Engineer: How does a nanobody grip a helical surface made largely of charged and polar side chains, with only scattered hydrophobic ones? That is the problem this site on the flagellar protein FliJ, from Betaproteobacteria, poses.

The target sequence is: MKQTHFQLQTVLRIRSIRVRRQAAMVAESENKLKQQLTAQQQLQRDLIAIQENHVQTRRAKLEKLKGGQTNIREFLELKDSENTFDWKRNQMTREGDVLGDQIQQSRVDWIAEKTKYKELEKASIKVEEYLKLDWT

The starting nanobody is: QVQLQESGGGLVQAGGSLRLSCAASGNTYLVLSLGWYRQAPGKEREFVAAISGAGNTPYADSVKGRFTISRDNAKNTVYLQMNSLKPEDTAVYYCASLSGRYWGQGTQVTVSS

A model of the two together, with the target as the first chain:
Amino acid sequence: MKQTHFQLQTVLRIRSIRVRRQAAMVAESENKLKQQLTAQQQLQRDLIAIQENHVQTRRAKLEKLKGGQTNIREFLELKDSENTFDWKRNQMTREGDVLGDQIQQSRVDWIAEKTKYKELEKASIKVEEYLKLDWT
Amino acid sequence: QVQLQESGGGLVQAGGSLRLSCAASGNTYLVLSLGWYRQAPGKEREFVAAISGAGNTPYADSVKGRFTISRDNAKNTVYLQMNSLKPEDTAVYYCASLSGRYWGQGTQVTVSS
């Protein structure tokens, strides 16, 4: 009785350490996913903002061209502005695709960590209940 | 929120080399693409080089072949290796996100003849 009870208390102590460590793993994976989702939302807002700014810049440069004060320099500046915007938009769109893939993987990882936590918690509860029966 | 911290600037003779570092901390998913910009006294800030999340590395024409951008994802750090430095490379160098939302404080690079 005392030897078996002592062995079960040791098992419970080990399992409670595992449960606490797994809870930290769940929290870490959840925080990672939250940070990725926040970054995705900000990236979407930034894409809208650079597009809106570009529309205003393009409109202003076109007004200069239509005003009859155009030279080659002004036209080349408009072309350079378009190329810079296109490059920036393309890179930020690619960042969005990469981040989306990372979010999908992080959701899978988060679910896996939560599943492990539930299994470890169930095992710990079973040992606790067995110890209560032995104790009496 | 993210913080960018540049380092590695200094004084160097023409023809010399320097390596700049930009360390990112905080929510580093906000800065998957980072770039280097520079501003000389009395001049507008200009693009130098960038590295995208996919690893694409565009360079300004004035630095192509002399500067190399790279990154160490484990350290969340981007590097700018500057070789064959010229006096016209003298500027404050800034690390920034591609969107322009996040900027470092800048590091001074001075190239003497």

Analyst: Every structure and binding judgment here comes from computation, not experiment. Numbering runs sequentially along each chain, without an antibody scheme. Substitutions are always in the binder, and each variant is compared with the parent sequence, the best design so far.

Engineer: What does Ala54→Glu do in CDR2?

Analyst: The modelled interface improves greatly. Ala54 has no lasting contact with the target, whereas glutamate reaches just far enough to brush target Arg94 and Val98. A carboxylate near that arginine plausibly adds electrostatic attraction, though the contact is light for so large a gain. Glu54 enters the parent sequence.

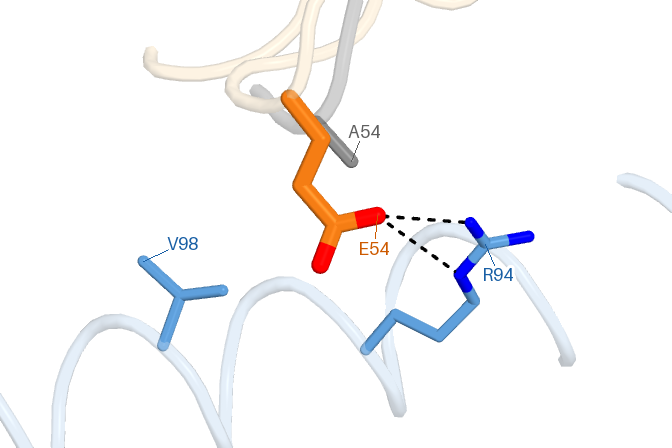
Ala54→Glu beside target Arg94 and Val98, with the old side chain gray, the new one orange and target residues blue. These views use one predicted model apiece and draw its polar contacts as dashes; the discussion ignores those that don't recur across predictions.

Engineer: And Tyr29→Phe, in CDR1?

Analyst: It is predicted to bind far worse. Tyr29 lies against target Lys32, Gln35 and Gln36, but with phenylalanine the binder cannot be placed reliably. Only the hydroxyl is removed, and it may suit these polar neighbours. No hydrogen bond from it is evident, however, so the contacts leave the size of the loss unexplained.

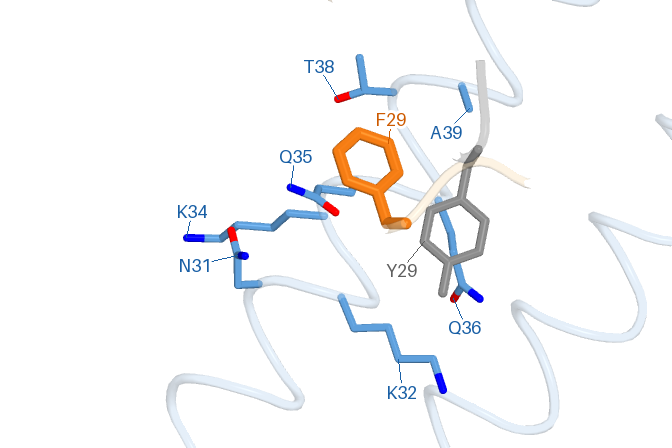
Tyr29→Phe, overlaid on the parent pose, near target Lys32, Gln35 and Gln36.

Engineer: What about Asn27→His, in the same loop?

Analyst: That is predicted to be severely damaging. Asn27 rests against target Gln35 and hydrogen-bonds to its backbone, while the histidine variant has no dependable binding pose. The bulkier ring may be unable to reproduce the small amide's geometry so close to the helix.

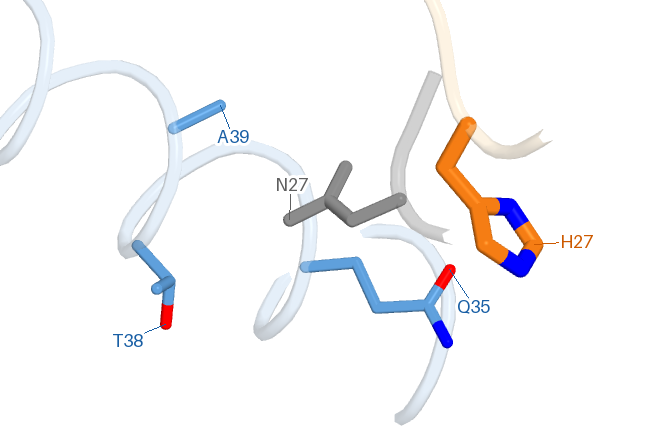
Asn27→His near target Gln35, Thr38 and Ala39.

Engineer: How does Tyr29→Thr fare?

Analyst: It is far inferior by the score, and the binder's placement is uncertain. Threonine offers a hydroxyl, but on a short, branched side chain that probably cannot span target Lys32, Gln35 and Gln36 as tyrosine does. A hydroxyl alone is evidently insufficient.

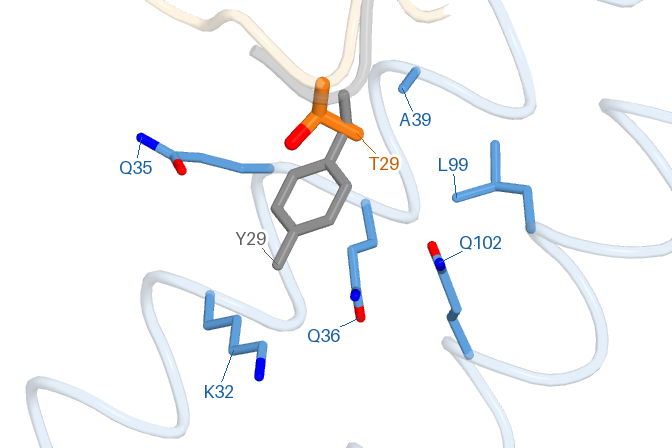
Tyr29→Thr near target Lys32, Gln35, Gln36 and Ala39.

Engineer: And Tyr29→Leu?

Analyst: The modelled interface deteriorates sharply. Leucine sits against target Gln36 and Ala39, giving up tyrosine's contacts with Lys32 and Gln35. Binder Asn27 also loses its packing against target Gln35, and a new hydrogen bond from binder Ser52 to target Gln91 does not compensate. I infer that this polar stretch prefers tyrosine's combination of reach, flat ring and polar tip.

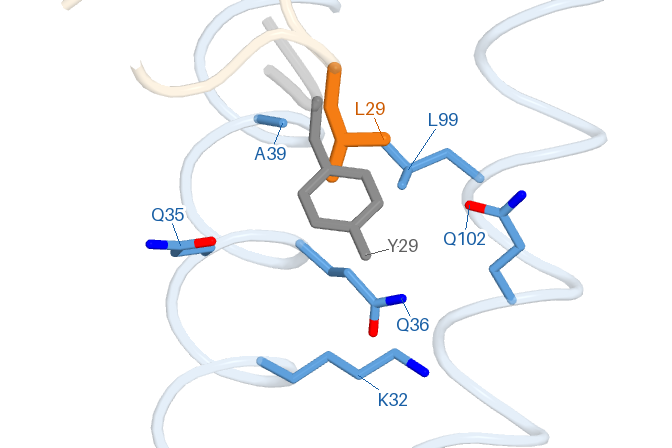
Tyr29→Leu near target Lys32, Gln35, Gln36 and Ala39.

Engineer: What happens with Val31→Ala/Glu54→Ala, in CDR1 and CDR2?

Analyst: The pair is predicted to be strongly deleterious, and no trustworthy pose emerges. Binder Val31 has no consistent target contact, while Glu54 grazes target Arg94 and Val98. Undoing the earlier glutamate gain probably contributes, but valine could also support the shape of CDR1, and its share is not isolated.

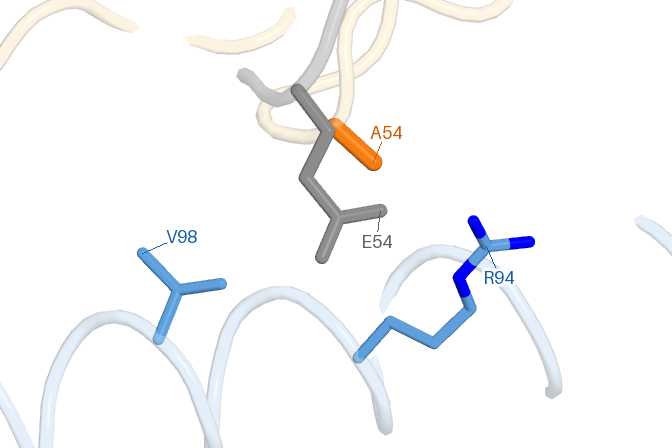
Glu54→Ala, overlaid on the parent pose, beside target Arg94 and Val98.

Engineer: Moving to CDR3, what of Arg101→Asn?

Analyst: It is predicted to be neutral. Arginine lies against target Gln42 and Asp46 and forms a salt bridge with the latter, which asparagine replaces with a hydrogen bond. Elsewhere, binder Glu54 settles against target Arg94, while binder Ser99 loses contact with target Met92. These changes may offset one another, and the positive charge appears dispensable here. The parent sequence keeps Arg101.

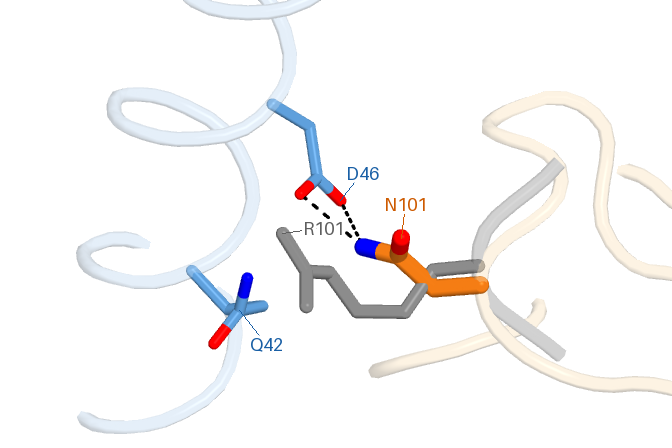
Arg101→Asn beside target Gln42 and Asp46.

Engineer: What comes of Leu32→Pro/Pro58→Tyr, in CDR1 and CDR2?

Analyst: This variant is superior by the score. Binder Pro32 keeps leucine's contact with target Glu95. At position 58, proline touches target Trp87, whereas tyrosine spreads across Asn83, Thr84 and Trp87. A broad ring with a polar tip plausibly suits that mixed aromatic and polar patch.

Binder Tyr37, in the framework, also gains a hydrogen bond to target Lys88. Against that, binder Ser33 loses a backbone hydrogen bond with target Glu95, and binder Asp61 comes near the like charge of target Asp80. Neither substitution can be credited alone, and both join Glu54 in the parent sequence.

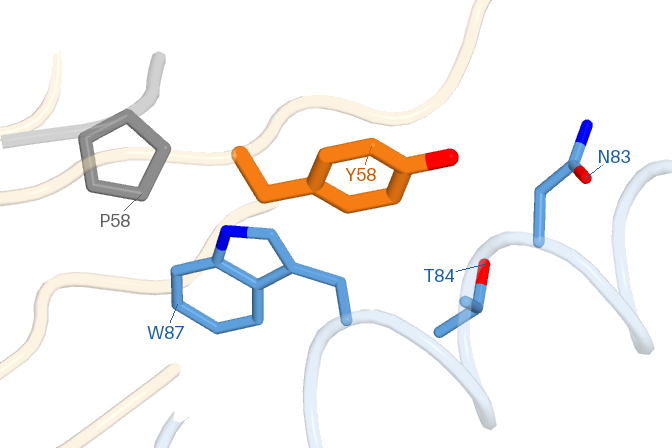
Pro58→Tyr beside target Asn83, Thr84 and Trp87.

Engineer: How about Leu30→Asn/Ser33→Arg, both in CDR1?

Analyst: Predicted binding is much worse, with no reliable arrangement of the complex. In the parent sequence, Leu30 nestles against target Ala39 and Gln42, and Ser33 still has a hydrogen bond to target Glu95. Asparagine sacrifices a nonpolar surface, while arginine may be too bulky despite its complementary charge. Either could be responsible.

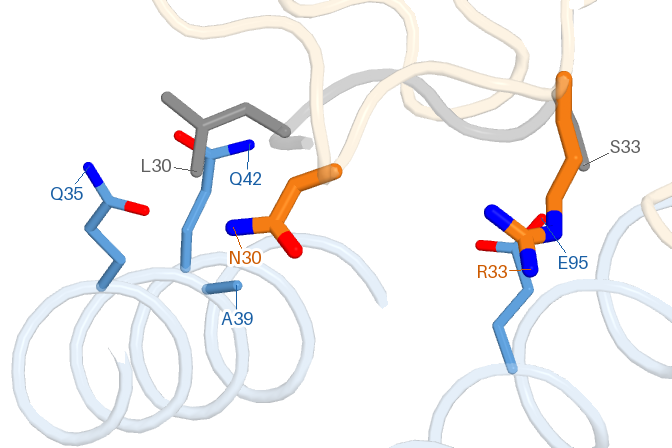
Leu30→Asn/Ser33→Arg, overlaid on the parent pose, near target Ala39, Gln42 and Glu95.

Engineer: And Leu30→Pro by itself?

Analyst: The modelled interface deteriorates. Proline only skims target Ala39 and loses leucine's contact with Gln42. Binder Pro32 also loses its packing with target Glu95, as does binder Ser99 with target Met92. Leucine's reach probably helps seat the binder, although proline's backbone constraint could matter too.

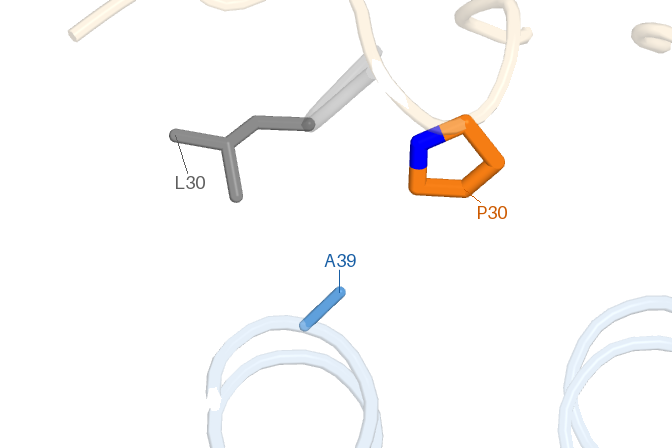
Leu30→Pro beside target Ala39, with the parent binder overlaid on the variant's pose.

Engineer: What does Leu30→Ile/Ser33→Asp give?

Analyst: It is predicted to be highly damaging, and the binding pose is unresolved. Isoleucine remains hydrophobic but branches nearer the backbone, so it may fit target Ala39 and Gln42 differently. Aspartate puts a negative charge where serine hydrogen-bonds to target Glu95. Repulsion is a reasonable suspicion, but the two effects cannot be separated.

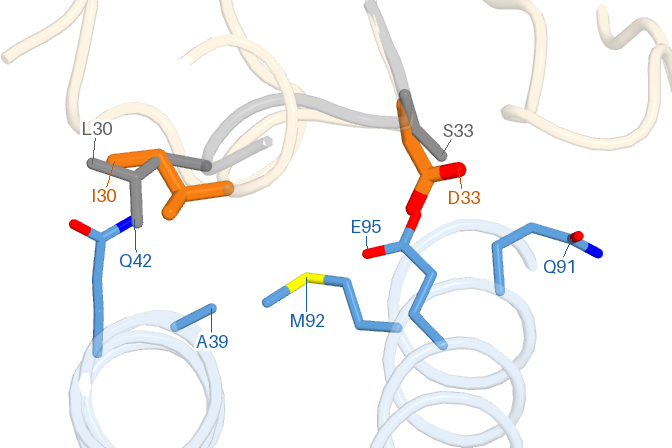
Leu30→Ile/Ser33→Asp, overlaid on the parent pose, near target Ala39, Gln42 and Glu95.

Engineer: And Asn56→Thr/Leu98→Glu, in CDR2 and CDR3?

Analyst: By the score it is greatly inferior, and the model cannot settle on a pose. Binder Asn56 hydrogen-bonds to target Gln91, which the shorter threonine may not reach. Binder Leu98 lies against target Trp87, Lys88 and Met92, a largely hydrophobic contact. Burying a carboxylate there could be costly even with lysine nearby, though either substitution may cause the loss.

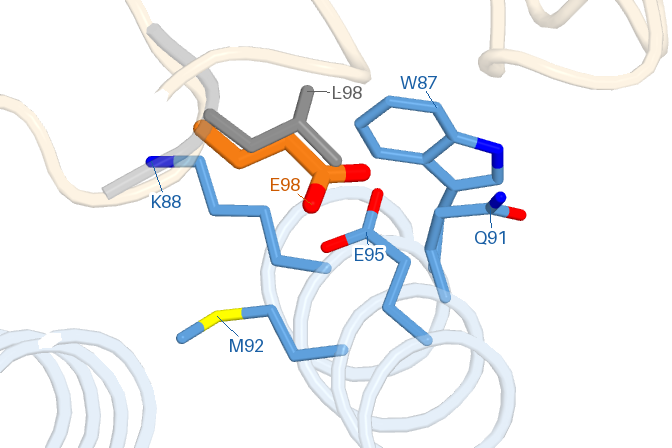
Leu98→Glu near target Trp87, Lys88 and Met92.

Engineer: What is the effect of Arg101→His?

Analyst: It is predicted to be deleterious. Histidine hydrogen-bonds to target Asp46 but gives up arginine's salt bridge and its contact with Gln42. Asparagine makes a similar trade and is predicted to be tolerated in an earlier parent sequence, so charge loss alone is an incomplete explanation. The ring's shape or the changed background may matter.

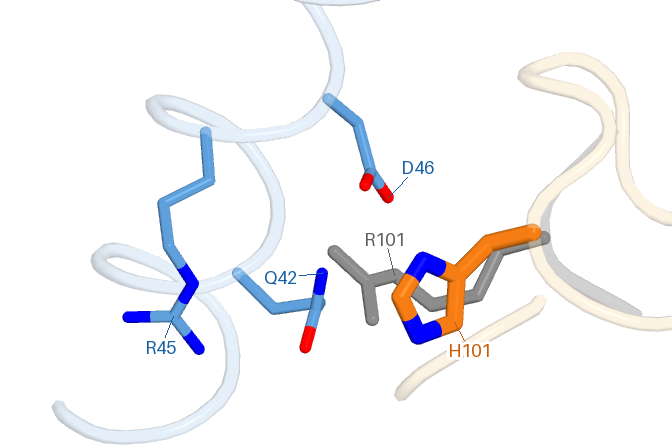
Arg101→His near target Gln42, Arg45 and Asp46.

Engineer: How does Tyr29→Thr/Ser99→Asn, in CDR1 and CDR3, turn out?

Analyst: The modelled interface deteriorates substantially. Threonine loses tyrosine's hold on target Gln35. Asparagine preserves serine's hydrogen bond and packing with target Asp46, but not its contact with Met92. The binder shifts, drawing its Leu30 away from target Ala39 and Gln42 and its Ser52 away from target Gln91. Tyr29→Thr alone is predicted to be very damaging in an earlier background, so Asn99 need not be the cause.

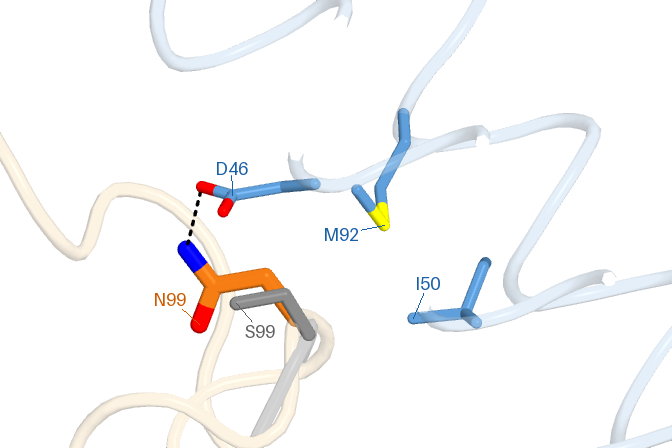
Ser99→Asn near target Asp46, Ile50 and Met92.

Engineer: What about Tyr29→Gln/Pro32→Ala, within CDR1?

Analyst: That variant is predicted to bind worse. Glutamine makes only glancing contacts with target Gln35, Gln36, Ala39, Leu99 and Gln102, in place of tyrosine's firm packing against Gln35. Alanine likewise weakens proline's contact with target Glu95. Both positions loosen, suggesting that scattered light touches are a poor replacement for a close fit.

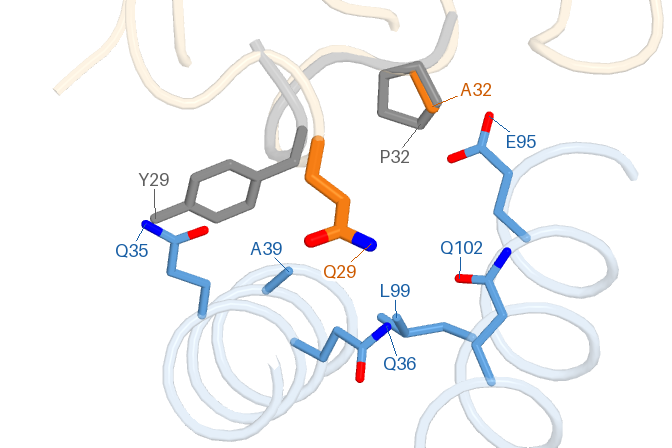
Tyr29→Gln/Pro32→Ala near target Gln35, Gln36, Ala39 and Glu95.

Engineer: And Leu30→Ser/Tyr102→Arg, in CDR1 and CDR3?

Analyst: The combination is predicted to be very deleterious, leaving the binder without a convincing placement. In the parent sequence, Leu30 covers target Ala39 and Gln42, while Tyr102 both leans on and hydrogen-bonds to that same Gln42. Serine is much smaller than leucine, and arginine lacks the aromatic ring. Disturbing both partners of this glutamine may explain the result, without showing which matters more.

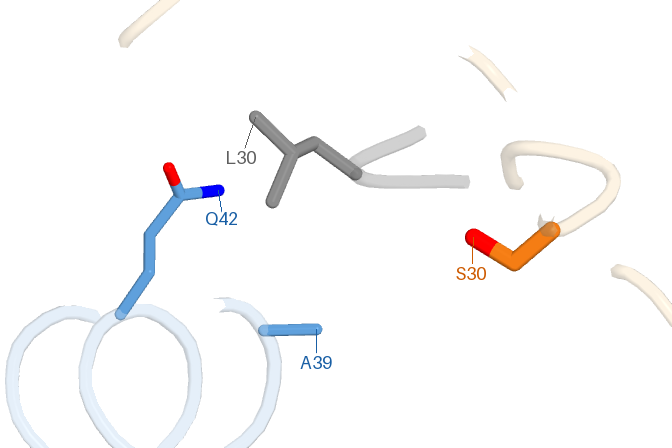
Leu30→Ser, overlaid on the parent pose, beside target Ala39 and Gln42.

Engineer: What follows from Tyr29→Ser/Ile51→Tyr, in CDR1 and CDR2?

Analyst: It is inferior by the score. Serine loses tyrosine's packing against target Gln35. Binder Ile51 just grazes target Trp87, and its larger replacement finds no persistent contact. Binder Ser52 gains contact with target Trp87 and a hydrogen bond to Gln91, but these apparently fall short of compensating. The loss fits the other position 29 results, though Tyr51 may contribute.

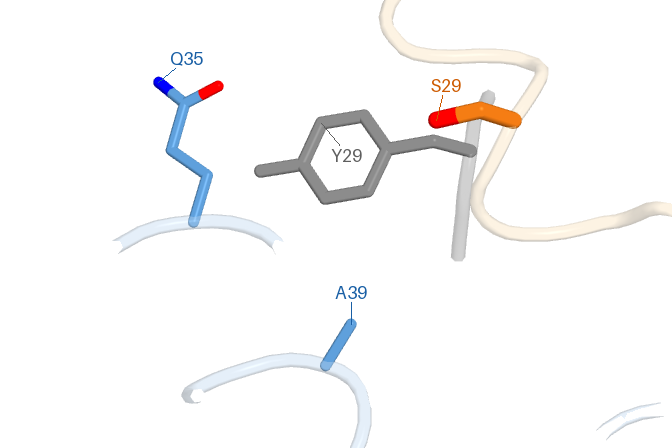
Tyr29→Ser beside target Gln35 and Ala39.

Engineer: Which design comes out best overall?

Analyst: The one carrying Leu32→Pro/Ala54→Glu/Pro58→Tyr. It is predicted to bind far better than the starting nanobody, and its interface is modelled with confidence.

Its sequence is: QVQLQESGGGLVQAGGSLRLSCAASGNTYLVPSLGWYRQAPGKEREFVAAISGEGNTYYADSVKGRFTISRDNAKNTVYLQMNSLKPEDTAVYYCASLSGRYWGQGTQVTVSS

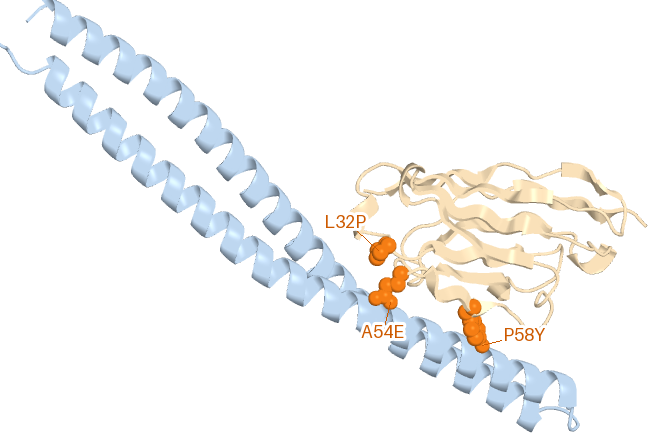
The whole final complex, with the target pale blue, the binder pale orange and side chains that differ from the start as orange spheres.

Engineer: So what does this target want from a binder?

Analyst: The predictions favor close packing along the helices, supported by well-placed polar groups. In CDR1, that means binder Tyr29 against target Gln35, Leu30 against Ala39 and Gln42, and Pro32 and a small hydrogen-bonding Ser33 at Glu95. In CDR2, they favor acidic Glu54, which forms a salt bridge with target Arg94 in the final model, Asn56 bonding to target Gln91, and aromatic Tyr58 across target Asn83, Thr84 and Trp87.

In CDR3, hydrophobic Leu98 covers target Trp87, Lys88 and Met92, Ser99 and Arg101 offer polar partners to target Asp46, and Tyr102 holds target Gln42. The framework helps too, with binder Tyr37, Glu44 and Phe47 meeting target Lys88, Lys64 and Thr84, respectively.

The predictions argue against replacing binder Tyr29, even with phenylalanine, against proline at 30, and against histidine at 27 or 101. With less certainty, since these appear only in paired substitutions, they also discourage polar residues at 30, charged ones at 33 or 98, and losing the ring at 102.